The target is a four-helix-bundle protein of the PA2169 family, from Betaproteobacteria. Its binding site is a largely hydrophobic stretch of helix and the loop leading into it.

Target sequence: MNNEEIITALNHLIEICKDGEYGFNECARHTSTSGLSQVLQLRAVASQRAADELQALVQEHGGTPERHGSLIGAVHRGWVTVRSGLSSNDDLAMLEECERGEDRAEREYGKALGLELPEPVREVVIRQYESLISHHDQIRSLRDMRKAA

Starting design, a 72-residue minibinder: SADEAAHARLPRVVPLYVLIFYLLRQRARRRGDSRDELREAWRPHGDAFRAFLREVGRNVSEDELFRIFAAL

Modelled complex:
């Protein structure tokens, strides 16, 4: 891949991370269980740190780092706000929204790893991908426990 | 920066248009309106939202915006 292609791929992942940062914070704001809210806030911080790391890689390759999330992400966050105002907070609904966002993130990291990334970039993206999978499994488990209750 | 200030407006504006779309969809369900009739009722609001999005540096087609909102 040339530098322009690498920068484009990294900026797309930054957009994904920013959607995660904002999405986890929005869901945490609307959960009714303080323990769950804390878990989601920690994932928001992890998403922010992942974005910071990718932004540094973009700069190292001579690019301008993406700083914002996607329009799709913003609309979904707006929906979280609206539905919370229409009914009482529902932890299962918030977990389902978080899981949807993580499912998309997992797919986009998988696509990025299918590219011919330089090894130093690939090492970063793989580590972030593995962390994402682990957290996605945690969110899915919490959702499933609430479905069974 | 001016770019950051513009993007800070998104979280305040977006829920308004999501609420409008939600109310239009609920009305469409009660009336038995088609997807095309919902799209037409949404169109002036979607156009206003697209004008706002252009102010914050985002271009999106009418069709893509409707698909994003309809998938909620």
């Amino acid at each position: 891949m040339n530098n322009e292609e690498i920068i484009t791929a990294l900026n797309h992942l930054i957009e994904i991370c920013k959607d995660g940062e904002y999405g986890f914070n929005e869901c945490a704001r609307h959960t009714s269980t303080s323990g769950l809210s804390q878990v989601l806030q920690l994932r928001a911080v992890a998403s922010q740190r992942a974005a910071d790391e990718l932004q540094a890689l973009v700069q190292e390759h001579g690019g301008t780092p993406e700083r914002h999330g996607s329009l799709i992400g913003a609309v979904h966050r707006g929906w979280v706000t609206v539905r919370s105002g229409l009914s009482s907070n529902d932890d299962l609904a918030m977990l389902e929204e978080c899981e949807r966002g993580e499912d998309r993130a997992e797919r986009e990291y998988g696509k990025a790893l299918g590219l011919e990334l330089p090894e130093p970039v690939r090492e970063v993206v793989i580590r972030q991908y593995e962390s994402l999978i682990s957290h996605h499994d945690q969110i899915r488990s919490l959702r499933d426990m609430r479905k069974a209750a | 920066s001016a770019d950051e200030a513009a993007h800070a407006r998104l979280p305040r504006v977006v829920p308004l248009y999501v609420l409008i779309f939600y109310l239009l969809r609920q009305r469409a369900r009660r009336r038995g309106d088609s997807r095309d009739e919902l799209r037409e009722a949404w169109r002036p609001h979607g156009d206003a939202f697209r004008a706002f999005l252009r102010e914050v540096g985002r271009n999106v087609s009418e069709d893509e915006l409707f698909r994003i909102f309809a998938a909620l």

Initially, the binder's first helix lies along target V75, G78, W79, T81, V82 and L86, with its acidic beginning beside target R67 and H68. The rest of the binder covers target L71, I72 and V75. Each step makes one replacement in the template, the best design so far. All structures and outcomes are computed, with each replacement's effect inferred from a predicted interface rather than measured.

## Step 1: D3V

Binder D3 forms a salt bridge with target R67 and a hydrogen bond with H68. Incorporating D3V is predicted to leave affinity about the same, so the template stays. Valine makes no steady contact, but binder E4 picks up the bond to H68, perhaps compensating.

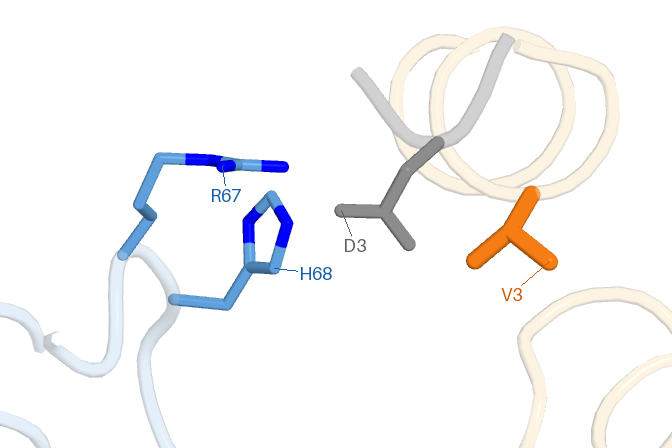
D3V beside target R67 and H68, with the old side chain gray, the new one orange and target residues blue. Throughout, dashed lines are the polar contacts of just the one model drawn; the description keeps to bonds found in a majority of the models.

## Step 2: L19H

Binder L19, in the first helix, rests against target V82. At first pass, L19H looks neutral for predicted binding and is not kept. Histidine also rests on V82, suggesting that this contact does not require leucine.

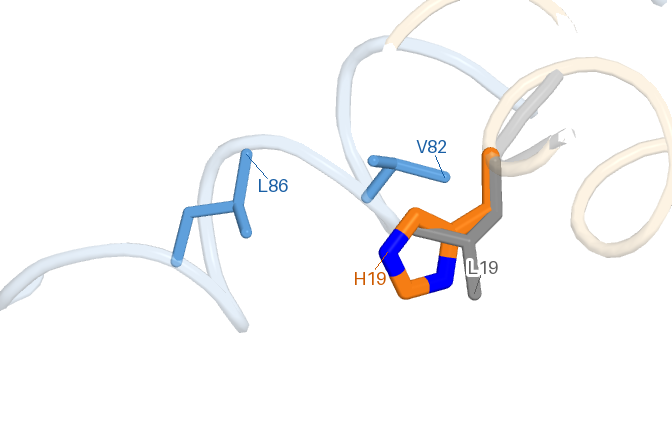
L19H with target V82 and L86.

## Step 3: L72A

Binder L72, the C-terminal residue, sits against target V75, H76 and W79. The modelled interaction of the L72A variant is far weaker than the template's, and it is dropped. Alanine reaches only W79, and binder V14 also loses target V75. A methyl group is probably too small to cover this patch.

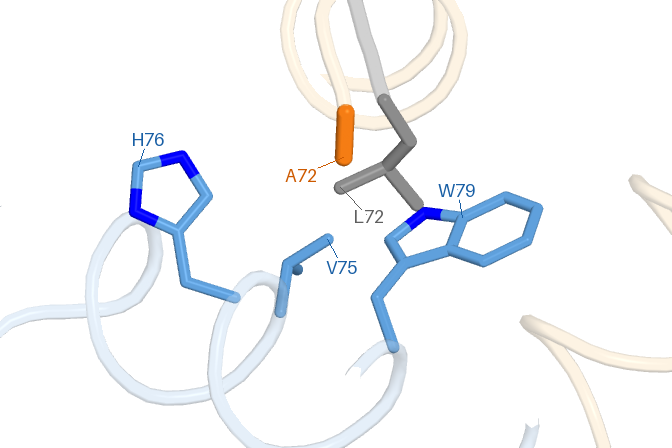
L72A with target V75, H76 and W79.

## Step 4: D3P

D3P replaces the binder aspartate that pairs with target R67 and H68. Its predicted effect on binding is essentially nil, and the template stands. Proline, like valine, makes no steady contact, so the bonds from D3 appear dispensable.

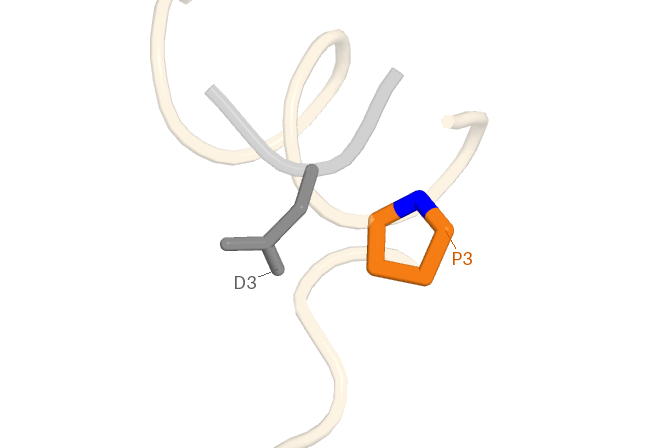
D3P, with the old binder laid onto the new pose and no target residue close enough to draw.

## Step 5: S1E

Binder S1, at the N-terminus, has no steady target contact. With S1E installed, the design is expected to bind about equally well, and the template is unchanged. Glutamate finds no partner either, while binder D3 loses its bonds to target R67 and H68 at no apparent cost.

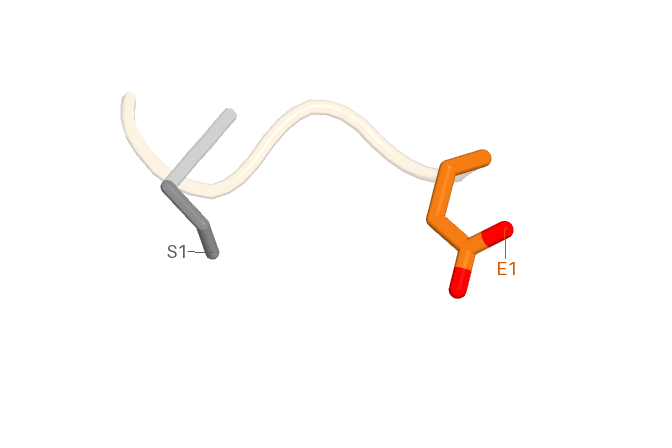
S1E, with the old binder laid onto the new pose and no target residue within drawing range.

## Step 6: L65E

Binder L65, in the third helix, only grazes target L71. L65E makes the design bind far worse in the prediction and is discarded. The variant cannot be placed confidently on the target, so its contacts are unknown. A charge here may disturb the hydrophobic surroundings of L71 or the binder's own core.

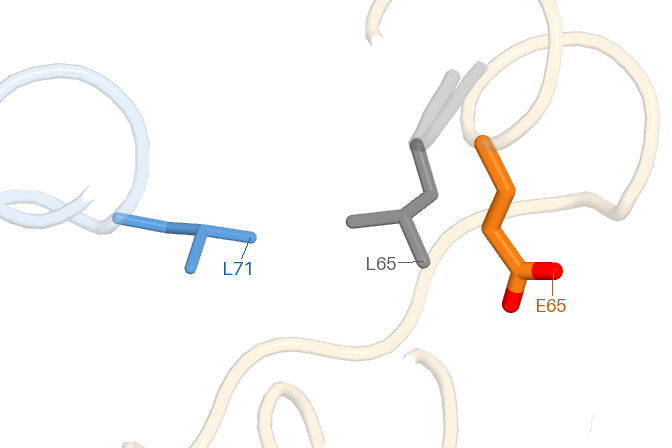
L65E beside target L71, with the variant laid onto the earlier design's pose.

## Step 7: E55G

Binder E55, in the second helix, makes no lasting contact with the target. Incorporating E55G is not expected to alter affinity appreciably, and it is left out. Glycine makes none either, and the loss of binder D3's salt bridge to target R67 again seems tolerated.

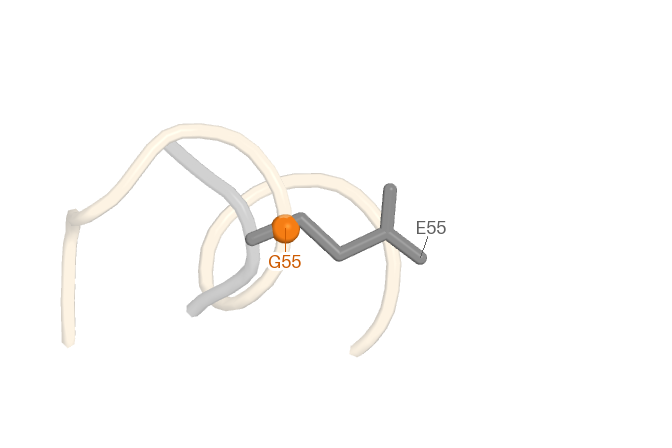
E55G, with no target residue near enough to show.

## Step 8: E4D

Binder E4 forms a salt bridge with target R67. On a quick look, E4D seems neutral for computed binding, so the template remains. Aspartate keeps the bridge and adds a hydrogen bond to target H68, while binder D3 loses its own bridge. Either acid appears to serve at position 4.

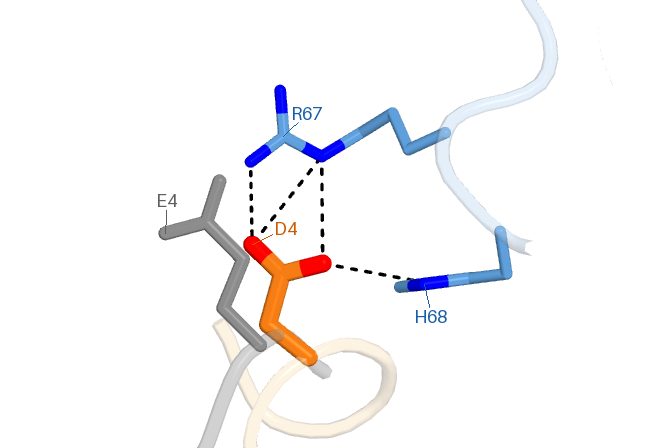
E4D with target R67 and H68.

## Step 9: L72Y

L72Y replaces the terminal binder leucine lying on target V75, H76 and W79. The variant's predicted interaction loses much of the template's strength, and it is set aside. Tyrosine keeps H76 and W79 but, like alanine, misses V75. Although binder L10 and V14 gain target A74, a flat ring probably fits this patch less well than branched leucine.

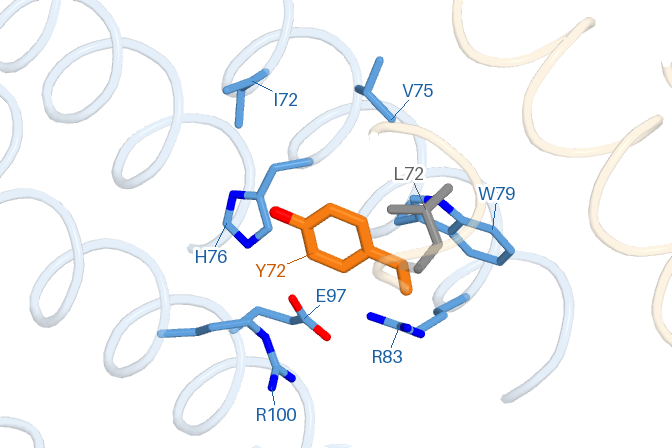
L72Y among target I72, V75, H76, W79, R83, E97 and R100.

## Step 10: P11E

Binder P11, in the first helix, has no steady partner on the target. The predicted effect of P11E on binding is favorable, and the variant becomes the template. Glutamate forms a salt bridge with target R77. Binder H7, L10 and P15 also gain contacts with target Y22, A74 and G78, respectively. The charge pair likely helps, and removing a proline may let the helix settle closer.

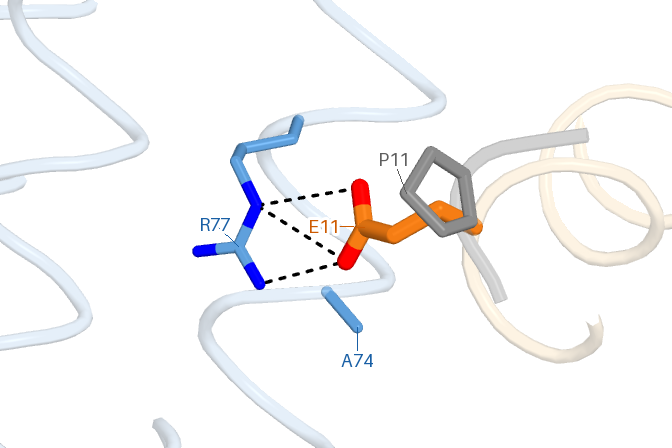
P11E with target A74 and R77.

## Step 11: A71D

Binder A71, ending the third helix, has a backbone hydrogen bond to target R100 in the current template. With A71D installed, the design is predicted to be an equivalent binder, so A71 stays. Aspartate keeps that bond without adding a salt bridge, consistent with an interaction that needs only the backbone.

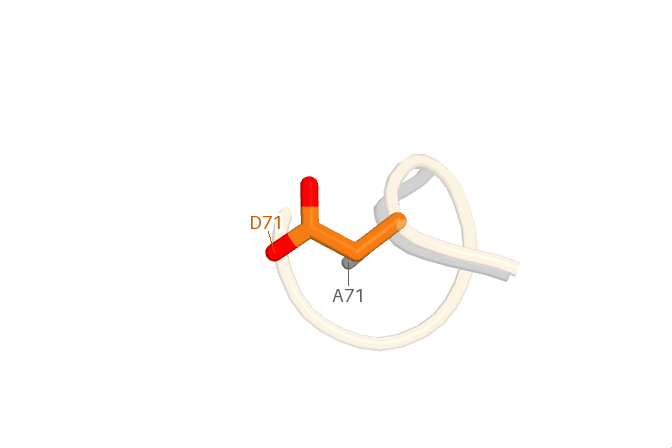
A71D, with no target residue close enough to draw.

## Step 12: L19R

L19R replaces the binder leucine resting on target V82. It makes the design bind better in the model and joins P11E in the template. Arginine only brushes V82 and gains no steady partner, so the contacts do not explain the improvement. Histidine was neutral here in the earlier template, so polarity alone is an unlikely explanation.

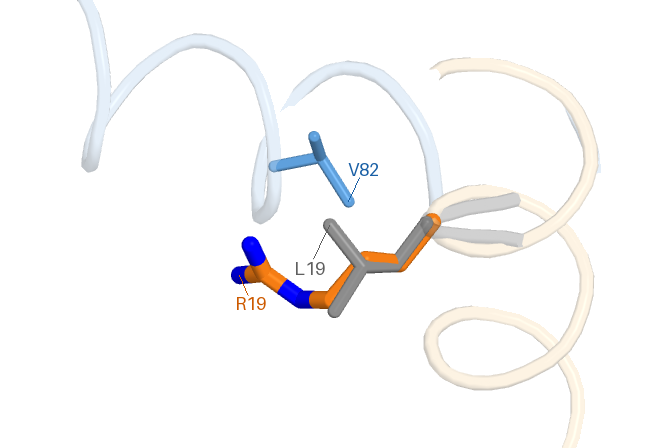
L19R with target V82.

## Step 13: F69L

Binder F69, in the third helix, leans on target V75. Incorporating F69L is predicted to make little difference to affinity, and it is not carried forward. Leucine hardly reaches V75, but binder V14, I68 and L72 probably cover it well enough.

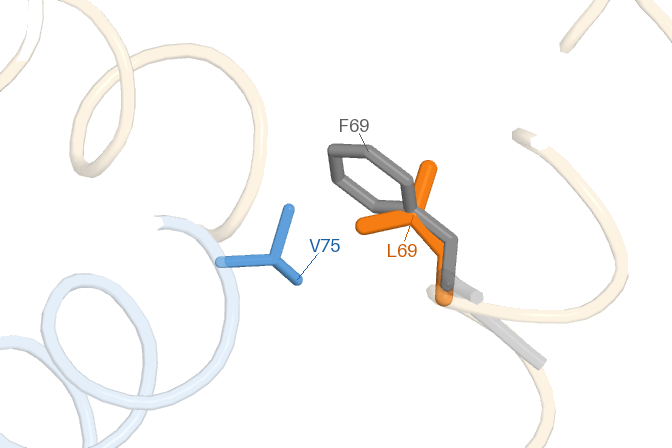
F69L with target V75.

## Step 14: E11D

Binder E11 holds the salt bridge to target R77. E11D appears to hurt predicted binding, so glutamate stays. Aspartate keeps the bridge, but binder E4 loses its bridge to target R67 and binder H7 leaves target Y22. The shorter side chain may have to shift the helix to reach R77.

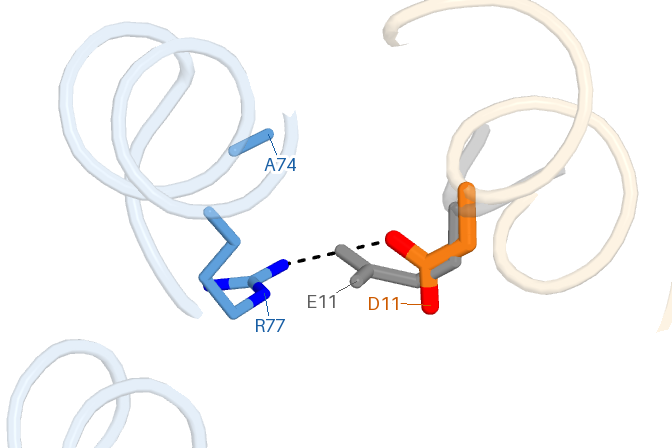
E11D with target A74 and R77.

## Step 15: I68S

Binder I68, in the third helix, fits against target L71, I72 and V75. The computed interaction of the I68S variant is weaker than the template's, and it is rejected. Serine loses L71 and only skims the other two, while binder V14 loses V75. A small polar group likely leaves this hydrophobic cluster poorly covered.

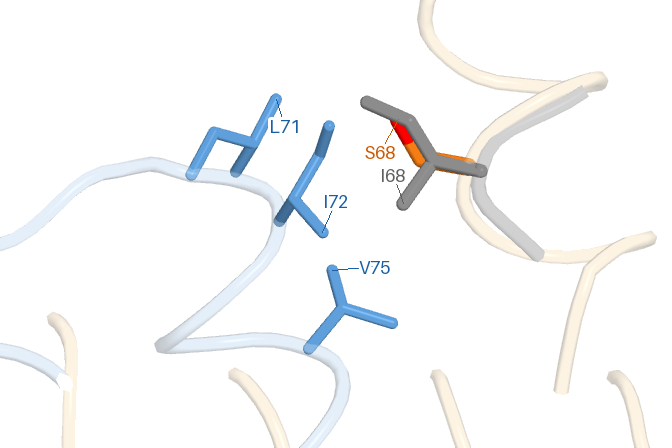
I68S with target L71, I72 and V75.

## Step 16: P15A

Binder P15 now lies over target G78. The modelled effect of P15A on binding is negligible, and the template is retained. Alanine makes only faint contact with G78, and nearby contacts rearrange: binder V18 trades target V82 for V75, while binder Y22 picks up V82. Another small residue seems acceptable here.

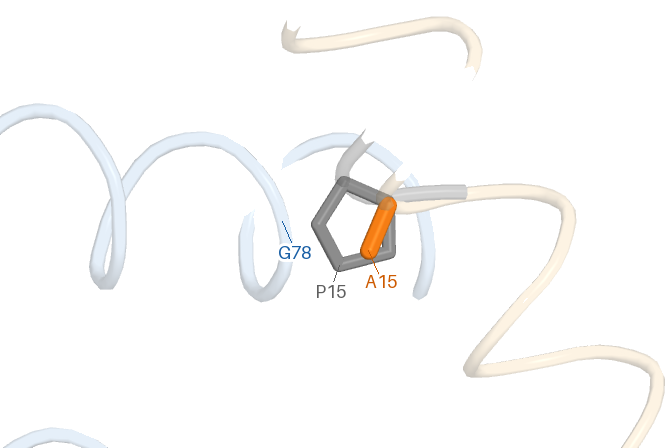
P15A with target G78.

## Step 17: Y22M

Binder Y22, in the first helix, lies against target W79 and L86. With Y22M installed, the design is predicted to be a far poorer binder, so tyrosine stays. Methionine keeps W79 but touches V82 instead of L86, and binder A71 loses its backbone bond to target R100. The broad, rigid ring probably spans this surface better than a flexible chain.

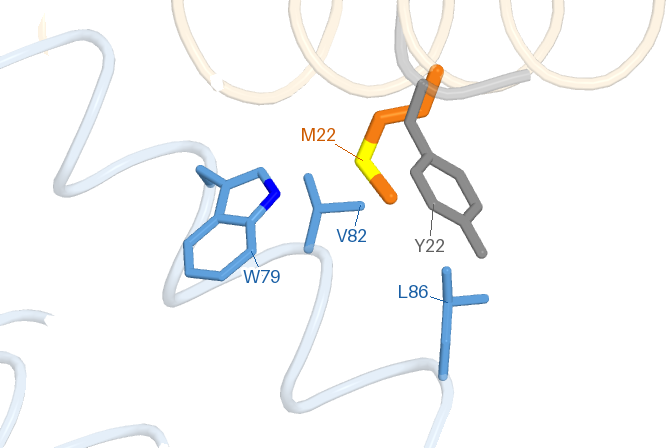
Binder replacement Y22M with target W79, V82 and L86.

## Step 18: E4P

In the current template, binder E4 has a salt bridge to target R67 and a hydrogen bond to H68. E4P makes the design bind worse in the prediction and is not adopted. Proline only grazes H68, and binder D3 loses both its bonds too. Unlike E4D, this leaves neither acid paired with R67, which may account for the decline, though proline could also distort the helix.

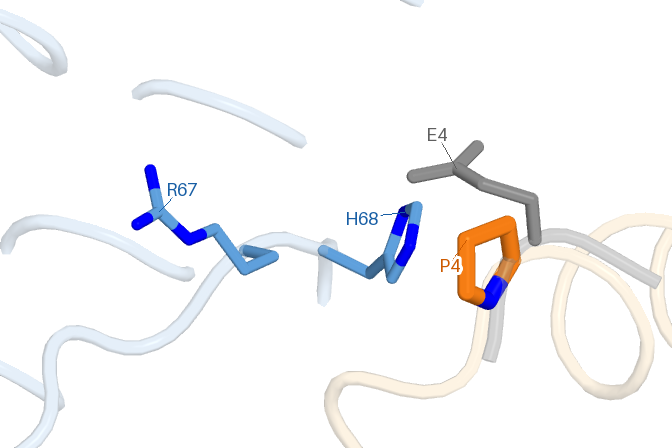
E4P with target R67 and H68.

## Step 19: P15R

P15R replaces the binder proline over target G78. Incorporating it is expected to reduce affinity, and the template holds. Arginine lies against target T81 instead, and binder I68 loses target L71. Binder E4 and L10 also lose contacts, but they did so with the neutral P15A too. A bulky residue probably cannot sit as closely over the glycine as proline or alanine.

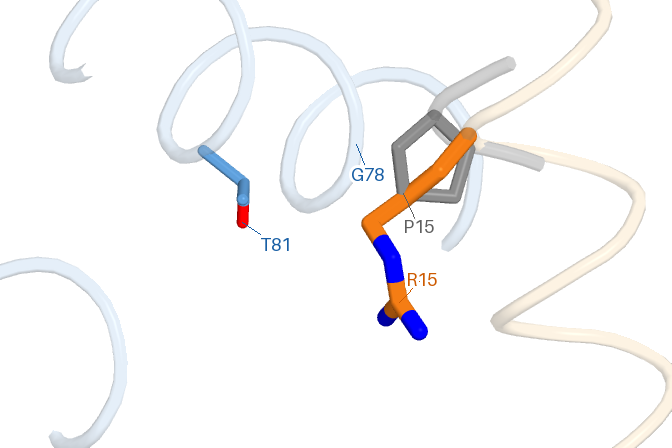
P15R with target G78 and T81.

## What the target wants

The best design carries P11E and L19R. It has a confidently modelled interface and is predicted to bind far better than the starting design.

Final sequence: SADEAAHARLERVVPLYVRIFYLLRQRARRRGDSRDELREAWRPHGDAFRAFLREVGRNVSEDELFRIFAAL

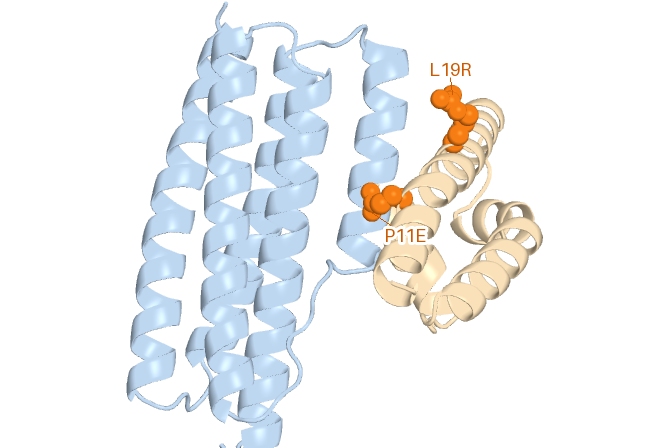
The final complex, with the target pale blue, the binder pale orange and the side chains that differ from the start as orange spheres.

The predictions favor well-fitted hydrophobic coverage of target L71, I72, V75, W79 and L86. On the binder, that means leucine at 72, a branched nonpolar residue such as isoleucine at 68, tyrosine at 22 and leucine retained at 65. Binder V14, V18, L53 and V60 also lie on the site but are untested.

Along the first helix, the predictions favor glutamate at 11 to reach target R77, an acid at 4 for R67 and H68, and a small residue at 15 over G78. Arginine is preferred at 19 for reasons that remain unclear. Binder positions 1, 3, 55, 69 and 71 tolerate the replacements tried.

The changes they disfavor are shrinking or enlarging binder L72, putting a charge at 65 or a small polar residue at 68, giving up the ring at 22, shortening E11, crowding position 15 and placing proline at 4.